User: Here are the sequences.

Target, the nickel metallochaperone HypA from Thermoplasmata: MHYHVPASEEIVVAIYKALKKHGTIDSQTKMRDMVMEELHMLDRKYRVSPQRVRKLAVKAGFIRMEIKSREGEGEISRCPVCNSKLKKIKNFSLWGKQVIIGYRCPVCNYKSGVKKQIPTRYIFHLNEGSDGSNDPMEIIIK

Starting binder, a 63-residue minibinder: NREAKRMSFMLAIIEIFLLRSKKNSKRYKKFKKLKERLTKRFSKKKFMSYKEFKKEIRKILKQ

Predicted complex (target, then binder):
């Protein structure tokens, strides 16, 4: 069976319609399912992964994403929002040695301390207007 | 039916840009005018193509 891949702008529109219809959507699985309902009005063979929906939601600029998490063991390596590789935040000790004080995501605004955070739930809110920022939507429309 | 689907898609895009724009700003007003133009052309069956629509969006964002 062959499935079709929707364009990024189709997914972004589907995210908007899903949030407008249902209000806040309180899980990644629900978000993908509701996006799929919207996409299926265009093409019944459209499929999209929860990860792709999450990544596009971050870039769209009209969504506020709330992450519930718990502390885990080991080093943090991936952004819980967009799954991009995290970059270390370093500072200098009294002896001039660099030490890791946290992590940041180069793709989104996520920041963490040194302890691993294990996401337990992603909550998607429709976010009304910022001061005219439209960079993610401009990239998607291009 | 095909034109109605395209219209719905383009309207949603305008709504997204309106949501991201400060109310009553210059950009906000330009998107509202584009919405009115799109709606008027749809009622007259002088449908705006998606290519033309994206060109209009890019004009607004350039400013």
């Amino acid at each position: 069976m062959h499935y079709h891949v929707p364009a990024s702008e189709e997914i972004v529109v589907a995210i908007y319609k899903a949030l407008k219809k249902h209000g806040t959507i309180d899980s990644q699985t629900k978000m993908r399912d509701m996006v799929m309902e919207e996409l299926h009005m265009l093409d019944r063979k459209y499929r999209v992964s929860p990860q792709r929906v999450r990544k596009l939601a971050v870039k769209a600029g009209f969504i506020r994403m709330e992450i519930k998490s718990r502390e885990g063991e080991g080093e943090i390596s991936r952004c819980p929002v967009c799954n991009s590789k995290l970059k270390k935040i370093k500072n200098f000790s009294l002896w001039g040695k660099q030490v890791i004080i946290g992590y940041r995501c180069p793709v989104c605004n996520y920041k963490s301390g040194v302890k691993k955070q294990i996401p337990t739930r992603y909550i998607f809110h429709l976010n009304e207007g910022s001061d005219g920022s439209n960079d993610p939507m401009e990239i998607i429309i291009k | 039916n095909r034109e109605a689907k395209r219209m719905s898609f383009m309207l949603a895009i305008i709504e997204i840009f309106l949501l991201r724009s400060k109310k009553n700003s210059k950009r906000y007003k330009k998107f509202k005018k584009l919405k009115e133009r799109l709606t008027k052309r749809f009622s007259k069956k002088k449908f705006m193509s998606y290519k033309e629509f994206k060109k209009e969006i890019r004009k607004i964002l350039k400013q």

Where do they meet?

Reply: Mainly along the binder's first helix, with help from its third. The target offers a helical face around V13, Y16 and K17, loops around F62 and E128, and a hydrophobic stretch including M137 and I141. All structures and binding outcomes here are computed, not measured. Each step is compared with the baseline, the best design so far.

User: Binder R20 lies against target G61 and hydrogen-bonds to its backbone. Which way does affinity move with R20E?

Reply: Downward, as predicted. Glutamate bonds to the backbone of target G61 and F62 but also meets D135, where a second negative charge is probably unwelcome.

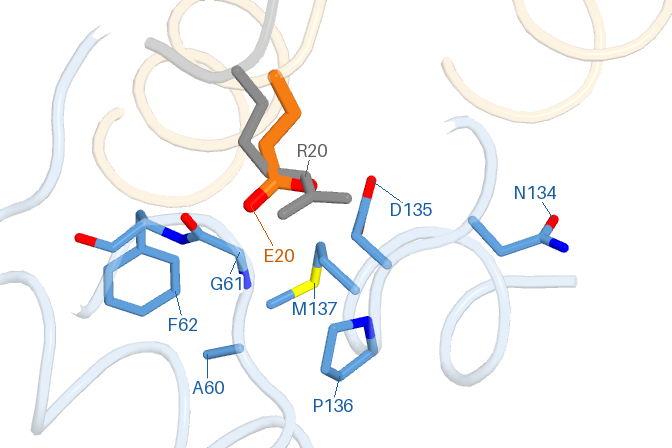
R20E near target G61, F62 and D135, with the old side chain gray, the new one orange and target residues blue. Only one of the repeated predictions is pictured each time, with dashes for its possible hydrogen bonds; the description keeps to bonds found in a majority of the models.

User: Binder K54 rests on target I141. Is binding preserved with K54W?

Reply: Essentially preserved, in the model. Tryptophan spreads over target I140, I141 and K142, while binder Y50 loses target E9. The changes may cancel, and K54 stays.

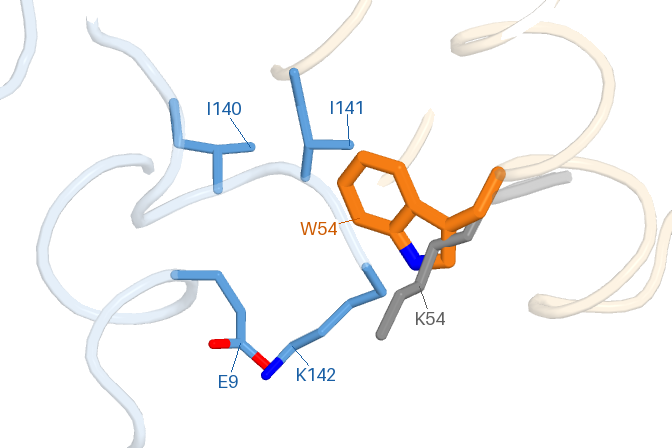
K54W near target E9, I140, I141 and K142.

User: Binder F9 touches target E9, E10 and V13, and binder R20 holds target G61. How do F9M and R20Y together affect the favourability of binding?

Reply: It is predicted to fall sharply. Methionine keeps only target V13, while tyrosine lies on target F62 and P136 and bonds to the backbone of F62 and N127. Losing the ring at binder position 9 may be costly, but neither substitution is isolated.

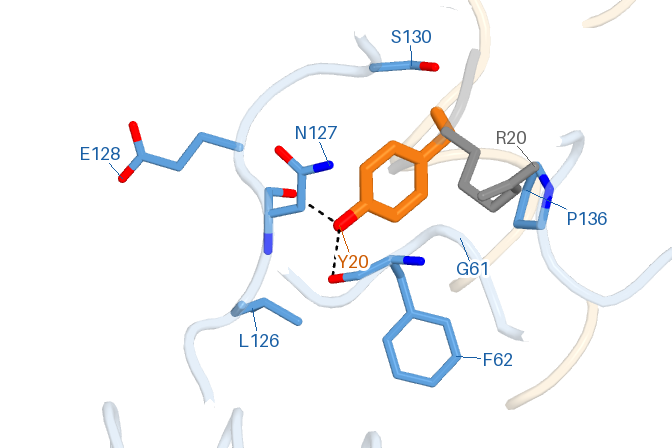
R20Y near target G61, F62, N127 and P136.

User: Binder K5 grazes target M41, and binder I16 sits against target Y16, F62 and M137. Would K5V with I16V disrupt binding?

Reply: Yes, severe disruption is predicted. Binder V5 reaches target M41 and L42, and binder V16 keeps isoleucine's partners, so the contacts don't explain the loss. Valine might fill that hydrophobic site less snugly, though either substitution could be responsible.

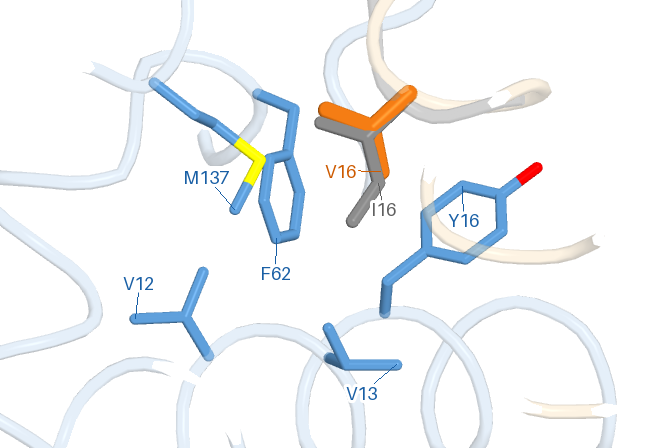
I16V near target V13, Y16, F62 and M137.

User: What does F9R, replacing the binder's ring beside target E9, E10 and V13, do to the strength of the complex?

Reply: It greatly weakens the modelled complex, and no reliable pose emerges. Despite the nearby glutamates, a charged side chain seems a poor replacement for a ring covering target V13.

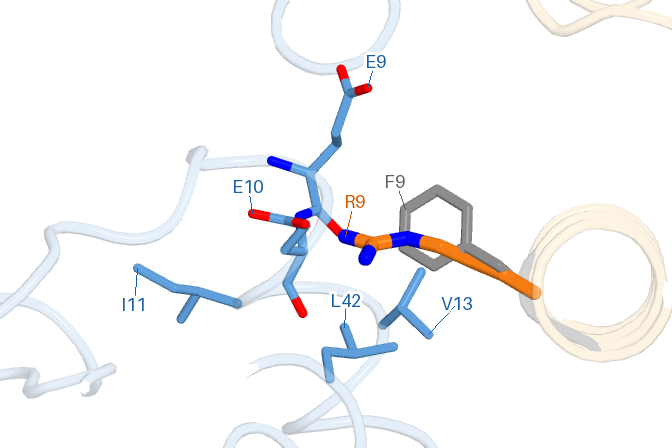
F9R overlaid on the baseline pose, near target E9, E10, V13 and L42.

User: Binder R27 brushes target N134, and binder Y50 touches and hydrogen-bonds to target E9. Do R27A and Y50Q make a better or worse binder?

Reply: A better one by prediction, and this becomes the baseline. Neither new residue makes a lasting target contact, but binder F9 moves from target E9 and E10 toward A14 and K17. The first helix may seat better, though the credit belongs to the pair.

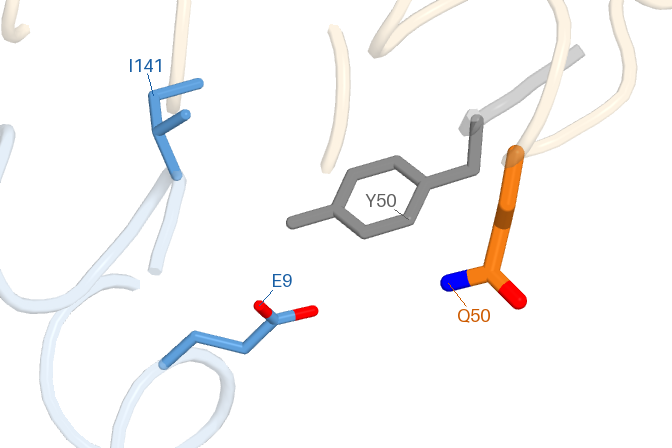
Y50Q near target E9 and I141.

User: Binder R6 touches target L42. Binder E15 lies on target Y16, hydrogen-bonds to it and forms a salt bridge with target K20. Where does affinity go with R6Y and E15Y?

Reply: Steeply downward in the prediction, with no dependable pose. Tyrosine cannot reproduce E15's charge pairing, a plausible cause, but R6Y may contribute.

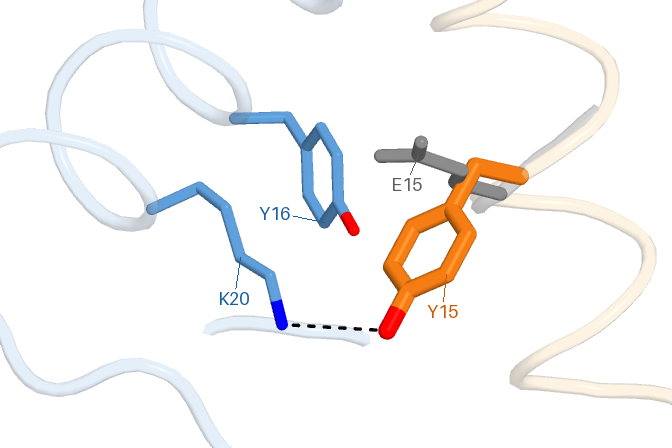
E15Y near target Y16 and K20.

User: Binder F17 covers target M137, I140 and I141. Binder R20 now bonds to the backbone of target G61 and N134 and touches P136. Does binding survive F17I with R20Q?

Reply: Yes, computed binding is about the same, so the baseline stands. Isoleucine retains only target M137 and glutamine only target P136. Apparently neither the ring nor those backbone bonds are essential here.

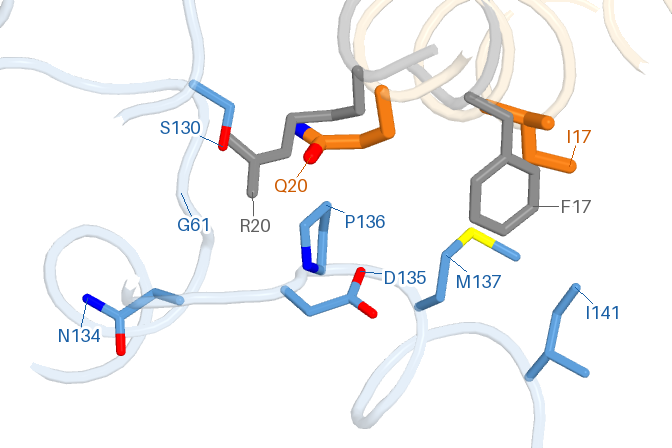
F17I and R20Q near target G61, N134, P136, M137 and I141.

User: Binder L19 leans on target E128. How does L19K affect the favourability of binding?

Reply: The predicted drop is large. Lysine forms a salt bridge with target E128 but also approaches the positive target K20, and binder S8 loses its hydrogen bond to target K17. Repulsion may outweigh the new pairing.

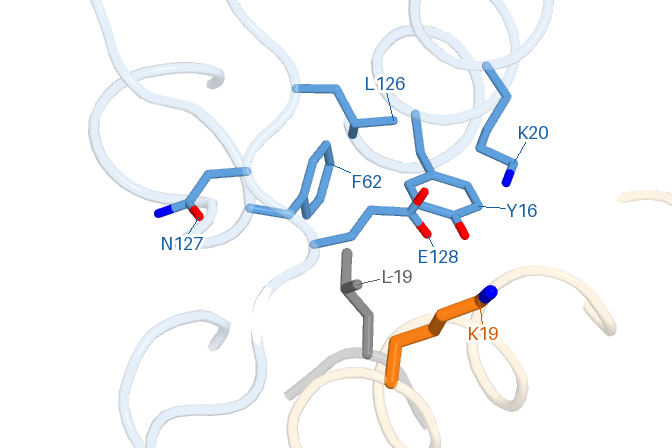
L19K near target Y16, K20 and E128.

User: Binder A12 nestles against target Y16 and K17, while binder E15 engages target Y16 and K20. Would A12S with E15R disrupt binding?

Reply: Yes, badly, according to the model, which finds no trustworthy pose. Arginine would put a positive charge by target K20, and serine a hydroxyl in a close-packed spot. Either could hurt, though both variants lacking E15 fare poorly.

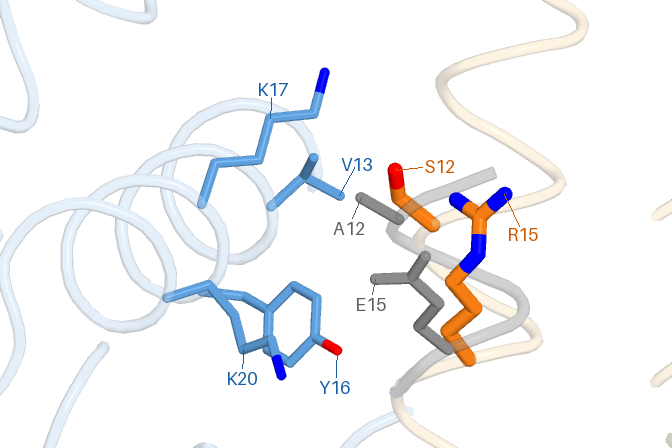
A12S and E15R near target V13, Y16, K17 and K20.

User: Back at binder L19, against target E128, what does L19N do to the strength of the complex?

Reply: Nothing notable is predicted, so leucine stays. Asparagine hydrogen-bonds to target Y16 and E128. A neutral polar group fits, suggesting that lysine's trouble is its charge or length.

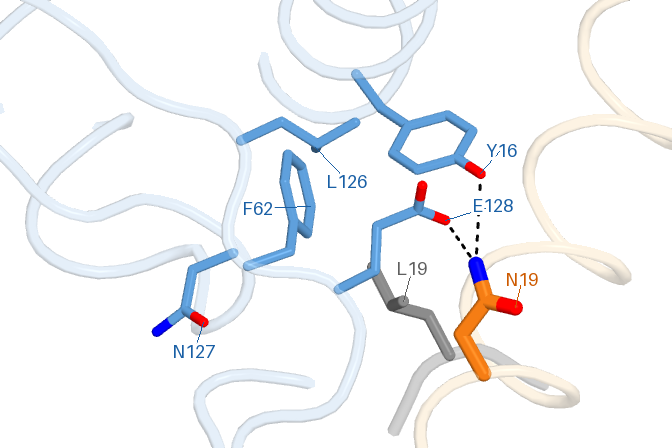
L19N near target Y16, F62 and E128.

User: Binder R6 touches target L42, and in this baseline binder K54 forms a salt bridge with target E9. Is the binder better or worse with R6H and K54E?

Reply: Much worse, as modelled. Neither replacement keeps a steady hold on the target. Glutamate may be repelled by target E9, which would fit the earlier tolerance of neutral tryptophan, but losing R6 could matter too.

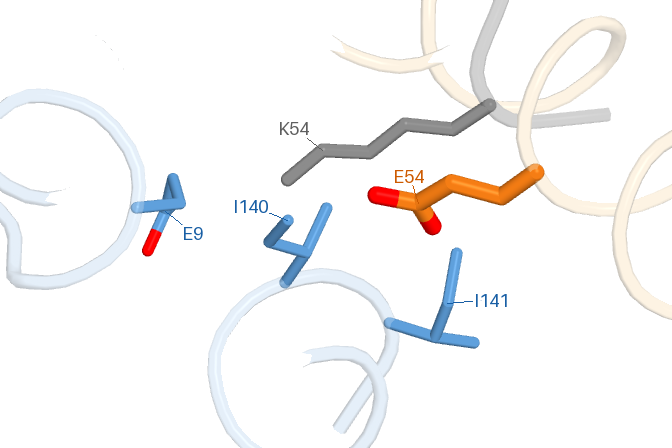
K54E near target E9, I140 and I141.

User: Binder F17 lies over target M137, I140 and I141, and binder L19 meets target E128. Which way does affinity move with F17R and L19Y?

Reply: Predicted affinity goes down, and the pose shifts. Arginine finds no stable partner, while tyrosine reaches target G61, F62 and S130 and hydrogen-bonds to N127. Binder E15 loses its salt bridge with target K20. A charge probably suits F17's hydrophobic patch poorly, although tyrosine's bulk could also displace the helix.

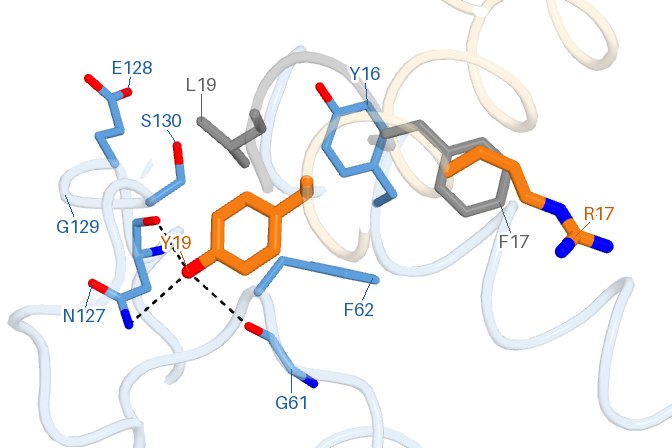
F17R and L19Y near target G61, F62, N127, E128 and S130.

User: Binder I13 contacts target V13 and I140, while binder M48, in a loop, has no regular target contact. Is binding preserved with I13V and M48P?

Reply: It is expected to be essentially preserved, leaving the baseline unchanged. Valine keeps both partners and proline stays off the interface, although binder F17 loses target I140. A slightly smaller hydrophobic residue seems sufficient at binder position 13.

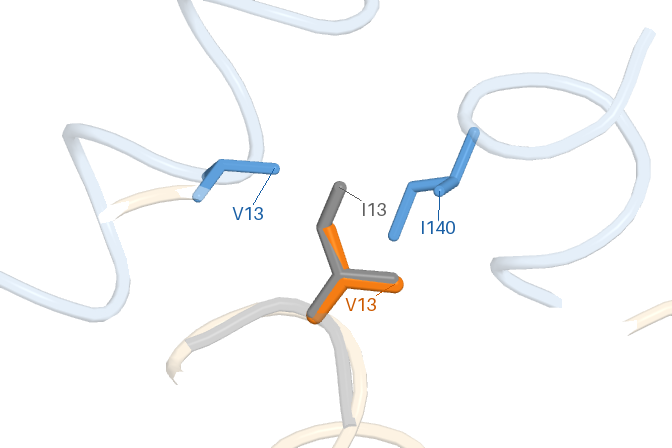
I13V near target V13 and I140.

User: Binder L61 touches target M137. How does L61E affect the favourability of binding?

Reply: Computationally it is about unaffected, and the substitution is not kept. Glutamate still touches target M137, perhaps through its carbon stem while the charge faces solvent.

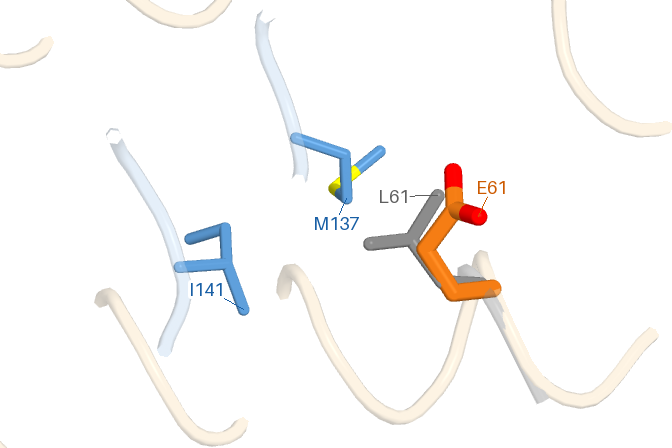
L61E near target M137 and I141.

User: Binder I13 meets target V13 and I140, and binder R20 engages target G61, N134 and P136. Would I13V with R20K disrupt binding?

Reply: No, predicted binding looks undisturbed, and the baseline holds. Valine again keeps its partners. Lysine retains target G61 and P136 but drops the bond to N134, which again appears dispensable.

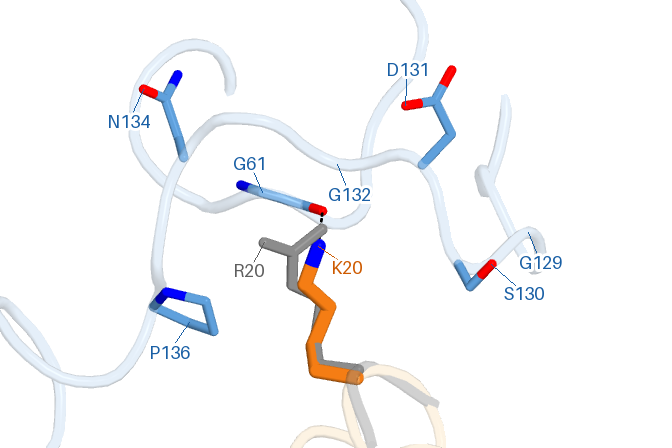
R20K near target G61, S130, N134 and P136.

User: Binder K5 now rests on target M41. What does K5A do to the strength of the complex?

Reply: It strengthens the predicted complex and joins the baseline. Alanine still touches target M41, and binder R2 gains a hydrogen bond to the backbone of target L42. A small, helix-favouring residue may let this end settle closer. The earlier valine here came with I16V, so it is no clean comparison.

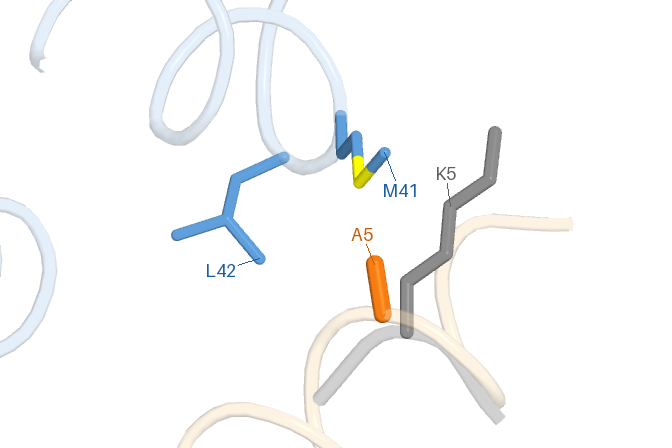
K5A near target M41 and L42.

User: Binder F9 now contacts target V13, A14, K17, E38 and L42, while binder R20 engages target G61, S130, N134 and P136. Do F9L and R20K make a better or worse binder?

Reply: A far worse one, by prediction. Leucine keeps only target V13 and lysine only target P136. Since R20K is tolerated in an earlier pairing, F9L is the likelier cause, probably because leucine cannot span the ring's site.

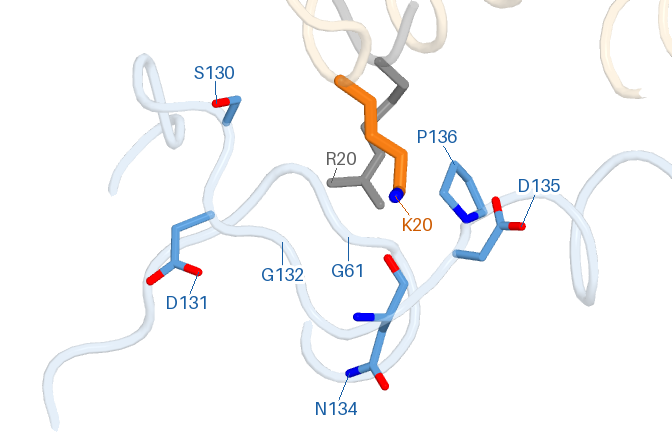
R20K near target G61, S130, N134 and P136.

User: Which design comes out best, and what does this target want?

Reply: The best carries K5A, R27A and Y50Q. It is predicted to bind better than the start, with a confidently modelled interface.

Its sequence is: NREAARMSFMLAIIEIFLLRSKKNSKAYKKFKKLKERLTKRFSKKKFMSQKEFKKEIRKILKQ

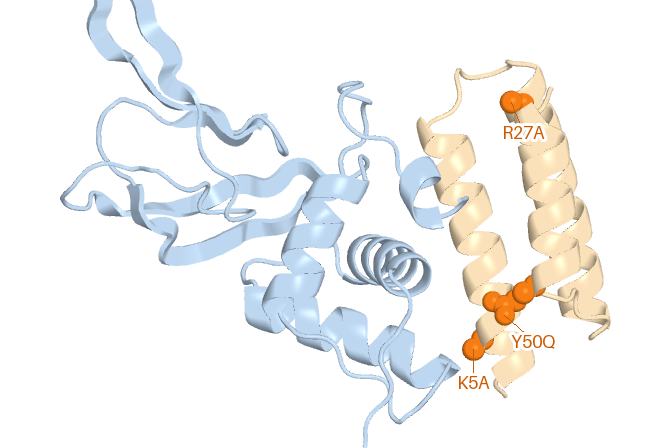
The final complex, with the target pale blue, the binder pale orange and side chains that differ from the start as orange spheres.

The predictions favour an interface carried by the binder's first helix. They point most strongly to phenylalanine at position 9, among target V13, A14, K17 and L42: every variant replacing it fares far worse. They also favour hydrophobic residues at binder 13, 16 and 17, facing target V13, F62, M137 and I140, with some room for smaller ones at 13 and 17. Alanine suits binder position 5, beside target M41, and R27A with Y50Q helps as a pair.

Around that core, the predictions favour keeping binder E15 opposite target K20, K54 opposite target E9, and both R6 and A12, though the losses at these positions all come from paired substitutions. Binder position 20 accepts arginine, glutamine or lysine, 19 accepts leucine or asparagine, and 61 tolerates glutamate. The changes to avoid are arginine at binder 9 and like charges near the target's own, such as lysine at 19 or glutamate at 20.